Fitting a minibinder to a RelE/ParE family toxin

How can a small protein cover exposed hydrophobic side chains while also satisfying the charges and backbone groups scattered among them? That is the problem posed by this site on a type II toxin-antitoxin system RelE/ParE family toxin, where strands bearing nonpolar residues lie between charged loops and helices. All structures and binding effects described here are computed predictions, with no experimental measurement behind them.

Target sequence: MVWKSKNVRIIFKDDAKISYKRLNAIVKDQKSKNTNKSFEISLLNSIEQKISILKTNPFYGDNISKKIIPEKYDVSNLWRMEITGYWRMLYAIEGTDIEIICFILDILDHDSYNKIFRYRKR

Starting 70-residue binder: MTKKELKRELKSKIKLSRMYLEYLYSGGDSFIIDNAPPSPYSKLSKEEIEILIKILDILDKIVNEIFKGV

The binder lays its first helix across the target's strands and the loop around target Ser76, while a binder loop reaches toward target Phe12. Each round makes substitutions in the current lead, the best design so far.

What happens with asparagine in place of Ser12 and lysine in place of Leu16, both in the binder's helix? Predicted affinity falls sharply. Ser12 hydrogen-bonds to target Ser76, and Leu16 rests against target Glu94 and Phe103, whereas the variant has no reliable placement. Burying a charge beside phenylalanine may be costly, though crowding by asparagine could also contribute.

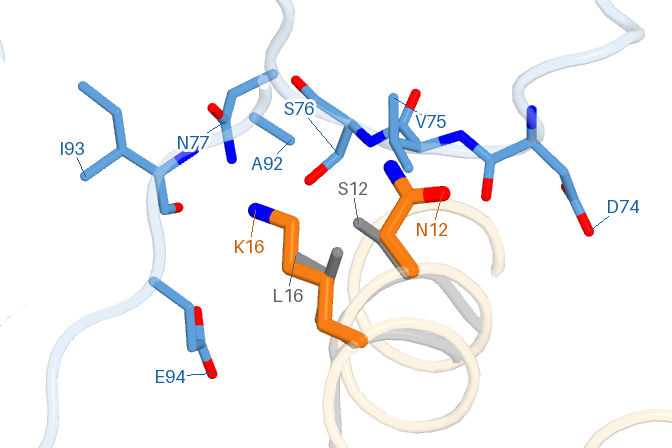
Lysine in place of Leu16 and asparagine in place of Ser12, overlaid on the earlier pose near target Ser76 and Glu94, with old side chains gray, new ones orange and target residues blue. Throughout, dashed lines are the polar contacts of just the one model drawn; the text counts only contacts that most of the models share.

How does the binder fare with serine in place of helix residue Lys15 and leucine in place of loop residue Asp29? There is a large fall in predicted affinity. Lys15 hydrogen-bonds to the backbone of target Tyr73 and touches target Asp74, while Asp29 lies against target Lys17. No dependable complex emerges, so lost packing and lost charge attraction both remain possible causes.

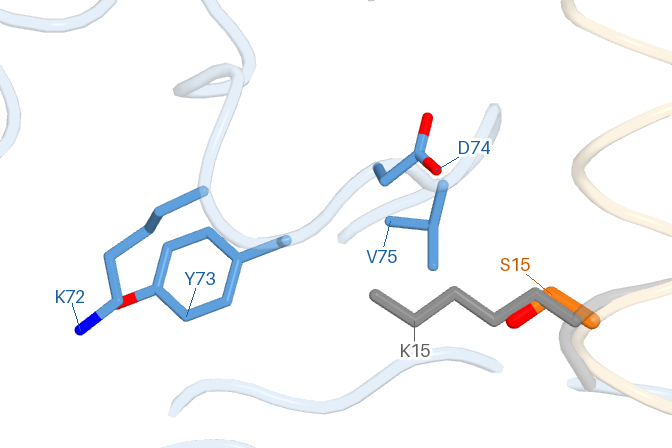
Serine in place of Lys15, overlaid on the earlier pose beside target Tyr73 and Asp74.

What follows from lysine in place of Ile33, serine in place of Ala36 and phenylalanine in place of Lys43, all binder loop positions? Predicted affinity rises, and this becomes the current lead. Position 33, previously free of steady contact, now grazes target Lys55. Ser36 brushes target Asn7 as well as Val8 and Arg9, which alanine already reached, and position 43 stays unengaged. Elsewhere, binder Leu16 gains packing against target Ala92. These modest changes do not reveal which substitution matters.

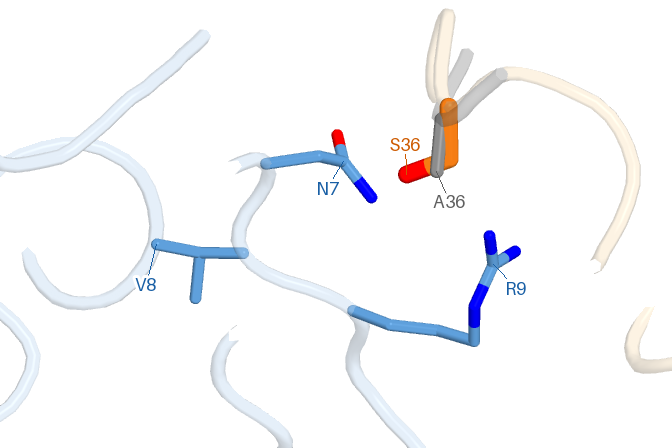
Serine in place of Ala36, beside target Asn7, Val8 and Arg9.

What if the helix carries isoleucine in place of Glu9 and valine in place of Tyr20? Predicted affinity falls steeply, leaving the binding arrangement uncertain. Glu9 forms a salt bridge with target Lys66. Binder Tyr20 packs against target Arg9, Ile11, Ile101 and Phe103 and hydrogen-bonds to target Glu99. Valine lacks both the reach and the hydroxyl, a plausible cause, although isoleucine also removes a charge.

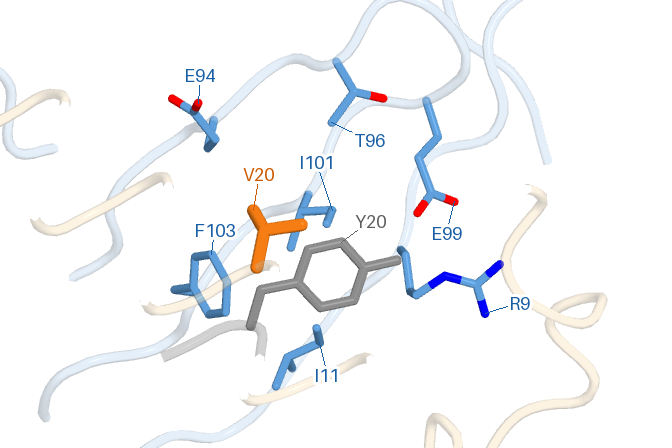
Valine in place of binder Tyr20, among target Ile11, Glu99, Ile101 and Phe103.

What does glutamate in place of binder Lys15 do alone? It brings a large fall in predicted affinity. Lysine lies against target Tyr73 and Asp74 and donates a hydrogen bond to the backbone there. The variant cannot be placed with confidence, but a carboxylate would probably be repelled by Asp74.

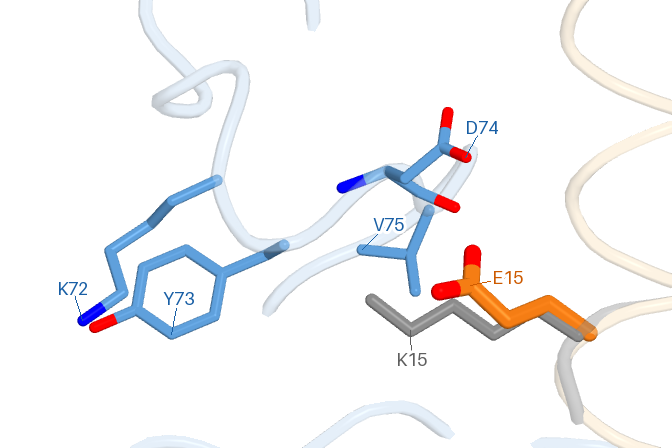
Glutamate in place of Lys15, overlaid on the earlier pose near target Tyr73 and Asp74.

How does the helix take arginine in place of Lys11 and asparagine in place of Glu22? Predicted affinity rises, and both are carried forward. Where lysine only skims target Asp74, arginine forms a salt bridge. Glu22 sits near the like charge of target Asp14, while neutral asparagine makes no lasting contact. Added attraction, relieved repulsion or both could explain the gain.

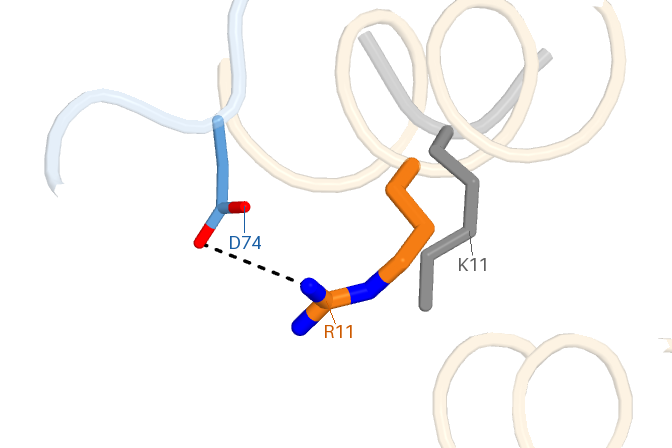
Arginine in place of Lys11, beside target Asp74.

What comes of giving the binder isoleucine in place of Tyr20, leucine in place of Phe31 and arginine in place of Lys33? Predicted affinity falls a long way, and no convincing complex forms. Binder Tyr20 hydrogen-bonds to target Arg9 and Glu99, which isoleucine's side chain cannot do. Phe31 nestles among the target's Phe12, Lys17, Tyr20 and Lys21, while Lys33 hardly reaches target Lys55. Losing the aromatic rings seems the likelier cause, though neither is tested alone.

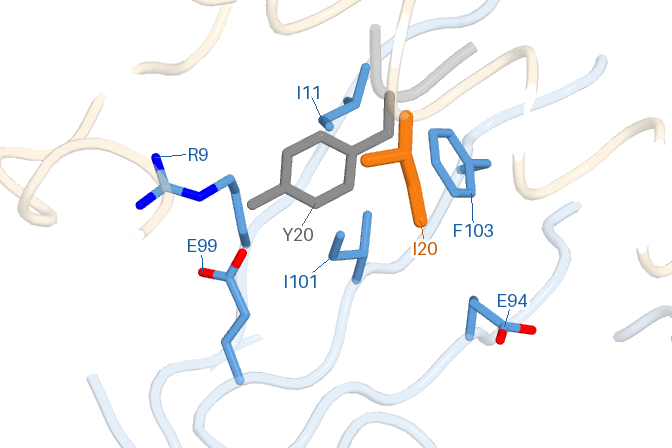
Isoleucine in place of binder Tyr20, near target Arg9, Ile11, Glu99 and Phe103.

And with glutamine in place of Glu9 in the helix and leucine in place of Ile32 in the loop? Predicted affinity holds about level, so the current lead stays. Glutamine gives up the salt bridge to target Lys66 and only brushes target Ser76. Leucine keeps the packing against target Ile10 and Phe12 and adds target Tyr20, while binder Asn22 gains a hydrogen bond to target Asp14. The changes may cancel, or each may matter little.

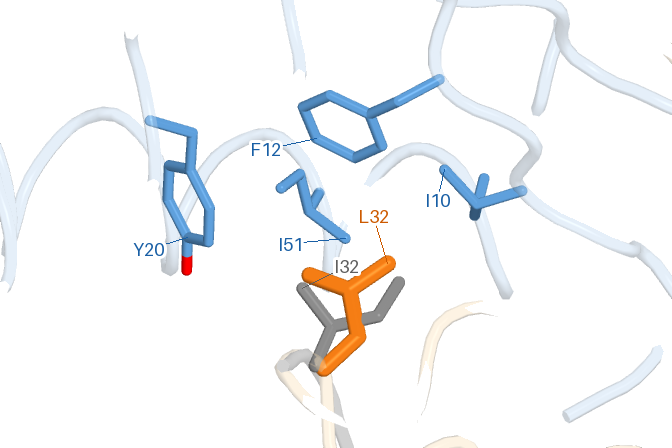
Leucine in place of Ile32, among target Ile10, Phe12 and Tyr20.

What results when the binder has lysine in place of Arg11, tyrosine in place of Ser12 and serine in place of Phe31? Predicted affinity falls heavily. Position 11 loses its salt bridge to target Asp74, although binder Lys15 picks one up. Tyr12 hydrogen-bonds to target Glu94 instead of Ser76, and binder Arg8 and Glu9 lose their bonds to target Lys66, suggesting that the bulky ring shifts the helix. Ser31 retains only a faint touch on target Lys21, so lost aromatic packing may share the blame.

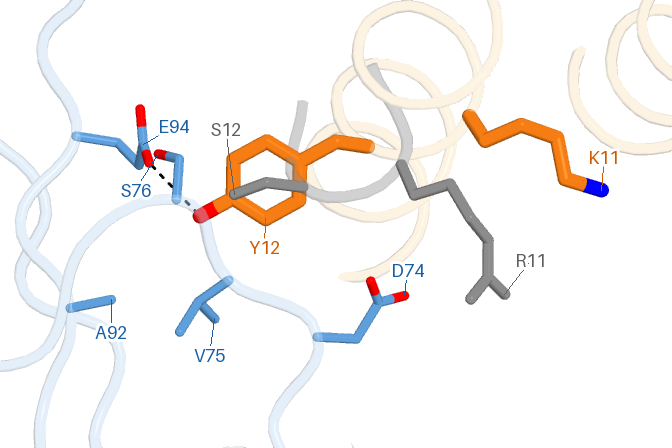
Tyrosine in place of Ser12 and lysine in place of Arg11, near target Asp74, Ser76 and Glu94.

What does leucine in place of binder Lys15 do alone? This round raises predicted affinity, and leucine joins the current lead. The hydrogen bond to the backbone of target Tyr73 goes, but packing against target Asp74 remains. Farther away, binder Asp34 gains a hydrogen bond to the backbone of target Ile10, and Ser36 gains one to target Lys55. Position 15 evidently needs no positive charge. Leucine may supply packing without the cost of stripping water from lysine or the repulsion expected of glutamate.

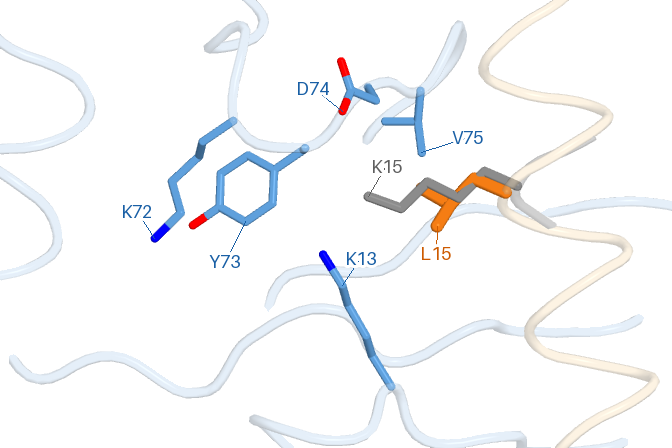
Leucine in place of Lys15, beside target Tyr73 and Asp74.

How do arginine in place of Lys13 and tryptophan in place of Tyr20 suit the binder's helix? Predicted affinity falls markedly, with no trustworthy pose. Binder Lys13 has no steady contact in the current lead, so suspicion rests on position 20. Tryptophan is aromatic, but it is larger and lacks the hydroxyl suited to target Arg9 and Glu99.

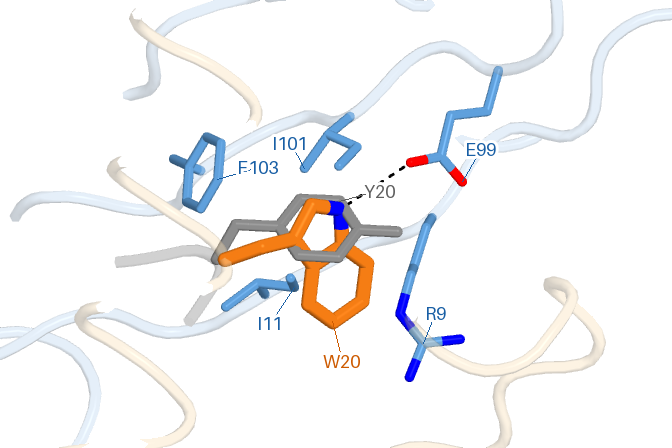
Tryptophan in place of binder Tyr20, among target Arg9, Glu99, Ile101 and Phe103.

What about phenylalanine in place of Leu16 and arginine in place of Tyr20, one helical turn apart? The fall in predicted affinity is large. Leu16 fits against target Ala92, Glu94 and Phe103, next to the patch that the tyrosine covers. The new contacts are unresolved, but phenylalanine may overfill its space, and arginine would bring a positive charge toward target Arg9.

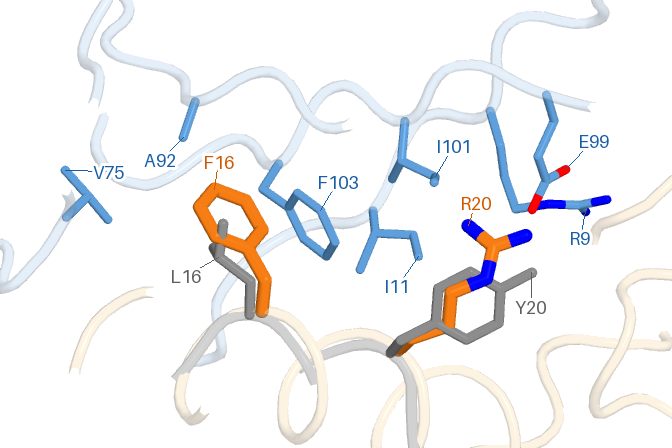
Arginine in place of binder Tyr20 and phenylalanine in place of Leu16, overlaid on the earlier pose near target Arg9, Ala92 and Phe103.

What is the effect of aspartate in place of Glu9 and lysine in place of Tyr23 in the helix? Predicted affinity falls far below that of the current lead, and the pose becomes uncertain. Aspartate keeps the charge but may not reach target Lys66. Tyr23 covers target Arg9 and Ile11 and hydrogen-bonds to that arginine, so lysine would probably exchange a fitted ring for repulsion.

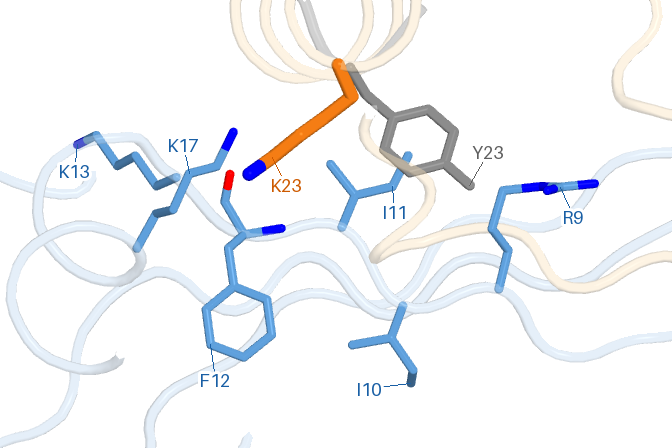
Lysine in place of Tyr23, overlaid on the earlier pose beside target Arg9 and Ile11.

How does the binder respond to threonine in place of Glu9, isoleucine in place of Asp34 and glutamate in place of Ser36? Predicted affinity falls. Thr9 loses the salt bridge to target Lys66. In the loop, Asp34 pairs with target Lys55 and bonds to the backbone of target Ile10, whereas isoleucine merely grazes the lysine. Glu36 keeps none of serine's hydrogen bonds to target Asn7, Val8 and Lys55. Binder Asp29 and Phe31 also lose contacts with target Phe12, suggesting a loosened loop despite some new packing elsewhere.

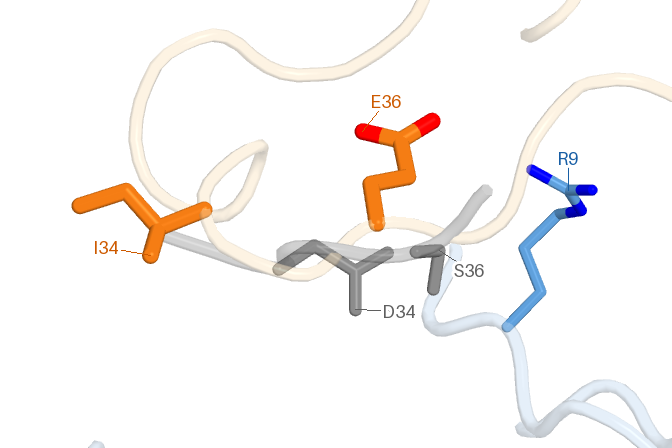
Isoleucine in place of Asp34 and glutamate in place of Ser36 near target Arg9, with the old binder overlaid on the new pose.

What if the binder loop has tyrosine in place of both Asp29 and Pro37? Predicted affinity falls sharply, and no clear binding mode remains. Asp29 bonds to the backbone of target Phe12 and pairs with target Lys17. Pro37 rests on target Asn7, with its backbone hydrogen-bonded to target Arg9. Losing the charge, or proline's restraint on loop shape, could be responsible.

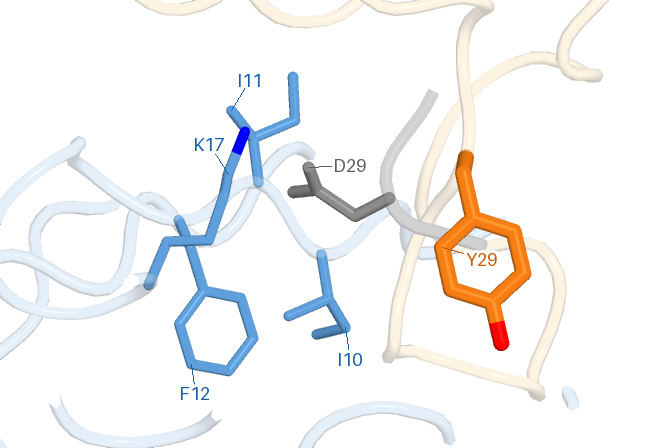
Tyrosine in place of Asp29, overlaid on the earlier pose near target Phe12 and Lys17.

What follows from methionine in place of Arg8 and arginine in place of Ser12 in the helix? Predicted affinity falls steeply. Both original residues sit against target Val75 and Ser76, with Arg8 hydrogen-bonded to the backbone of target Lys66 and Ser12 to target Ser76. The variant's placement is unreliable, but methionine cannot donate arginine's hydrogen bond, and position 12 probably has little room.

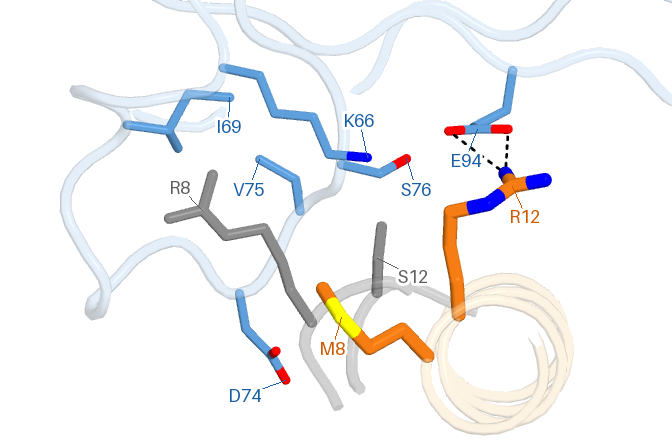
Arginine in place of Ser12 and methionine in place of Arg8, near target Lys66, Val75 and Ser76.

The best design overall comes from the tenth round, with predicted affinity far above the start. It carries arginine in place of Lys11, leucine in place of Lys15, asparagine in place of Glu22, lysine in place of Ile33, serine in place of Ala36 and phenylalanine in place of Lys43.

Final sequence: MTKKELKRELRSKILLSRMYLNYLYSGGDSFIKDNSPPSPYSFLSKEEIEILIKILDILDKIVNEIFKGV

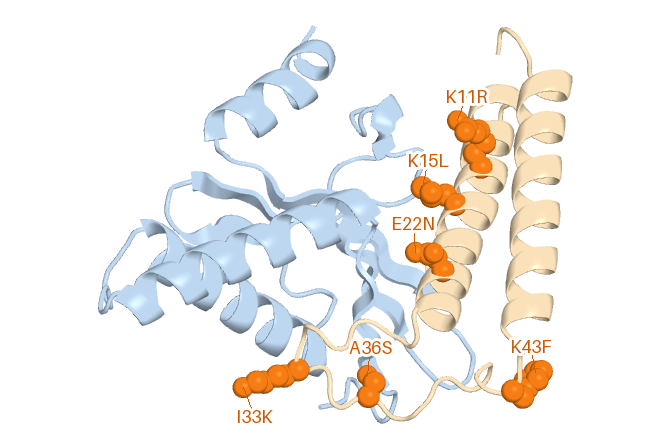
The whole final complex, with the target pale blue, the binder pale orange and side chains that differ from the start as orange spheres.

The predictions favor a binder helix that covers the target's strands with Leu16, Met19, Tyr20 and Tyr23, the tyrosines combining packing with hydrogen bonds. Against the target loop from Lys66 to Ser76, they favor binder Arg8, a small polar Ser12, a positive Arg11 and a nonpolar Leu15, the only beneficial substitution tested alone. Binder Glu9 supplies a salt bridge, though glutamine is tolerated alongside leucine at position 32, and a neutral position 22 avoids a like charge near target Asp14.

In the binder loop, the predictions favor aromatic Phe31 and an aliphatic residue at 32 against target Phe12, aspartates at 29 and 34 facing target lysines, and Ser36 and Pro37 along the target strand from Asn7 to Arg9. They disfavor glutamate at binder position 15. Less certainly, since these substitutions come in combinations, they also disfavor enlarging Ser12, putting charge or bulk at 16, replacing the binder's interface aromatics or stripping its loop of polar anchors.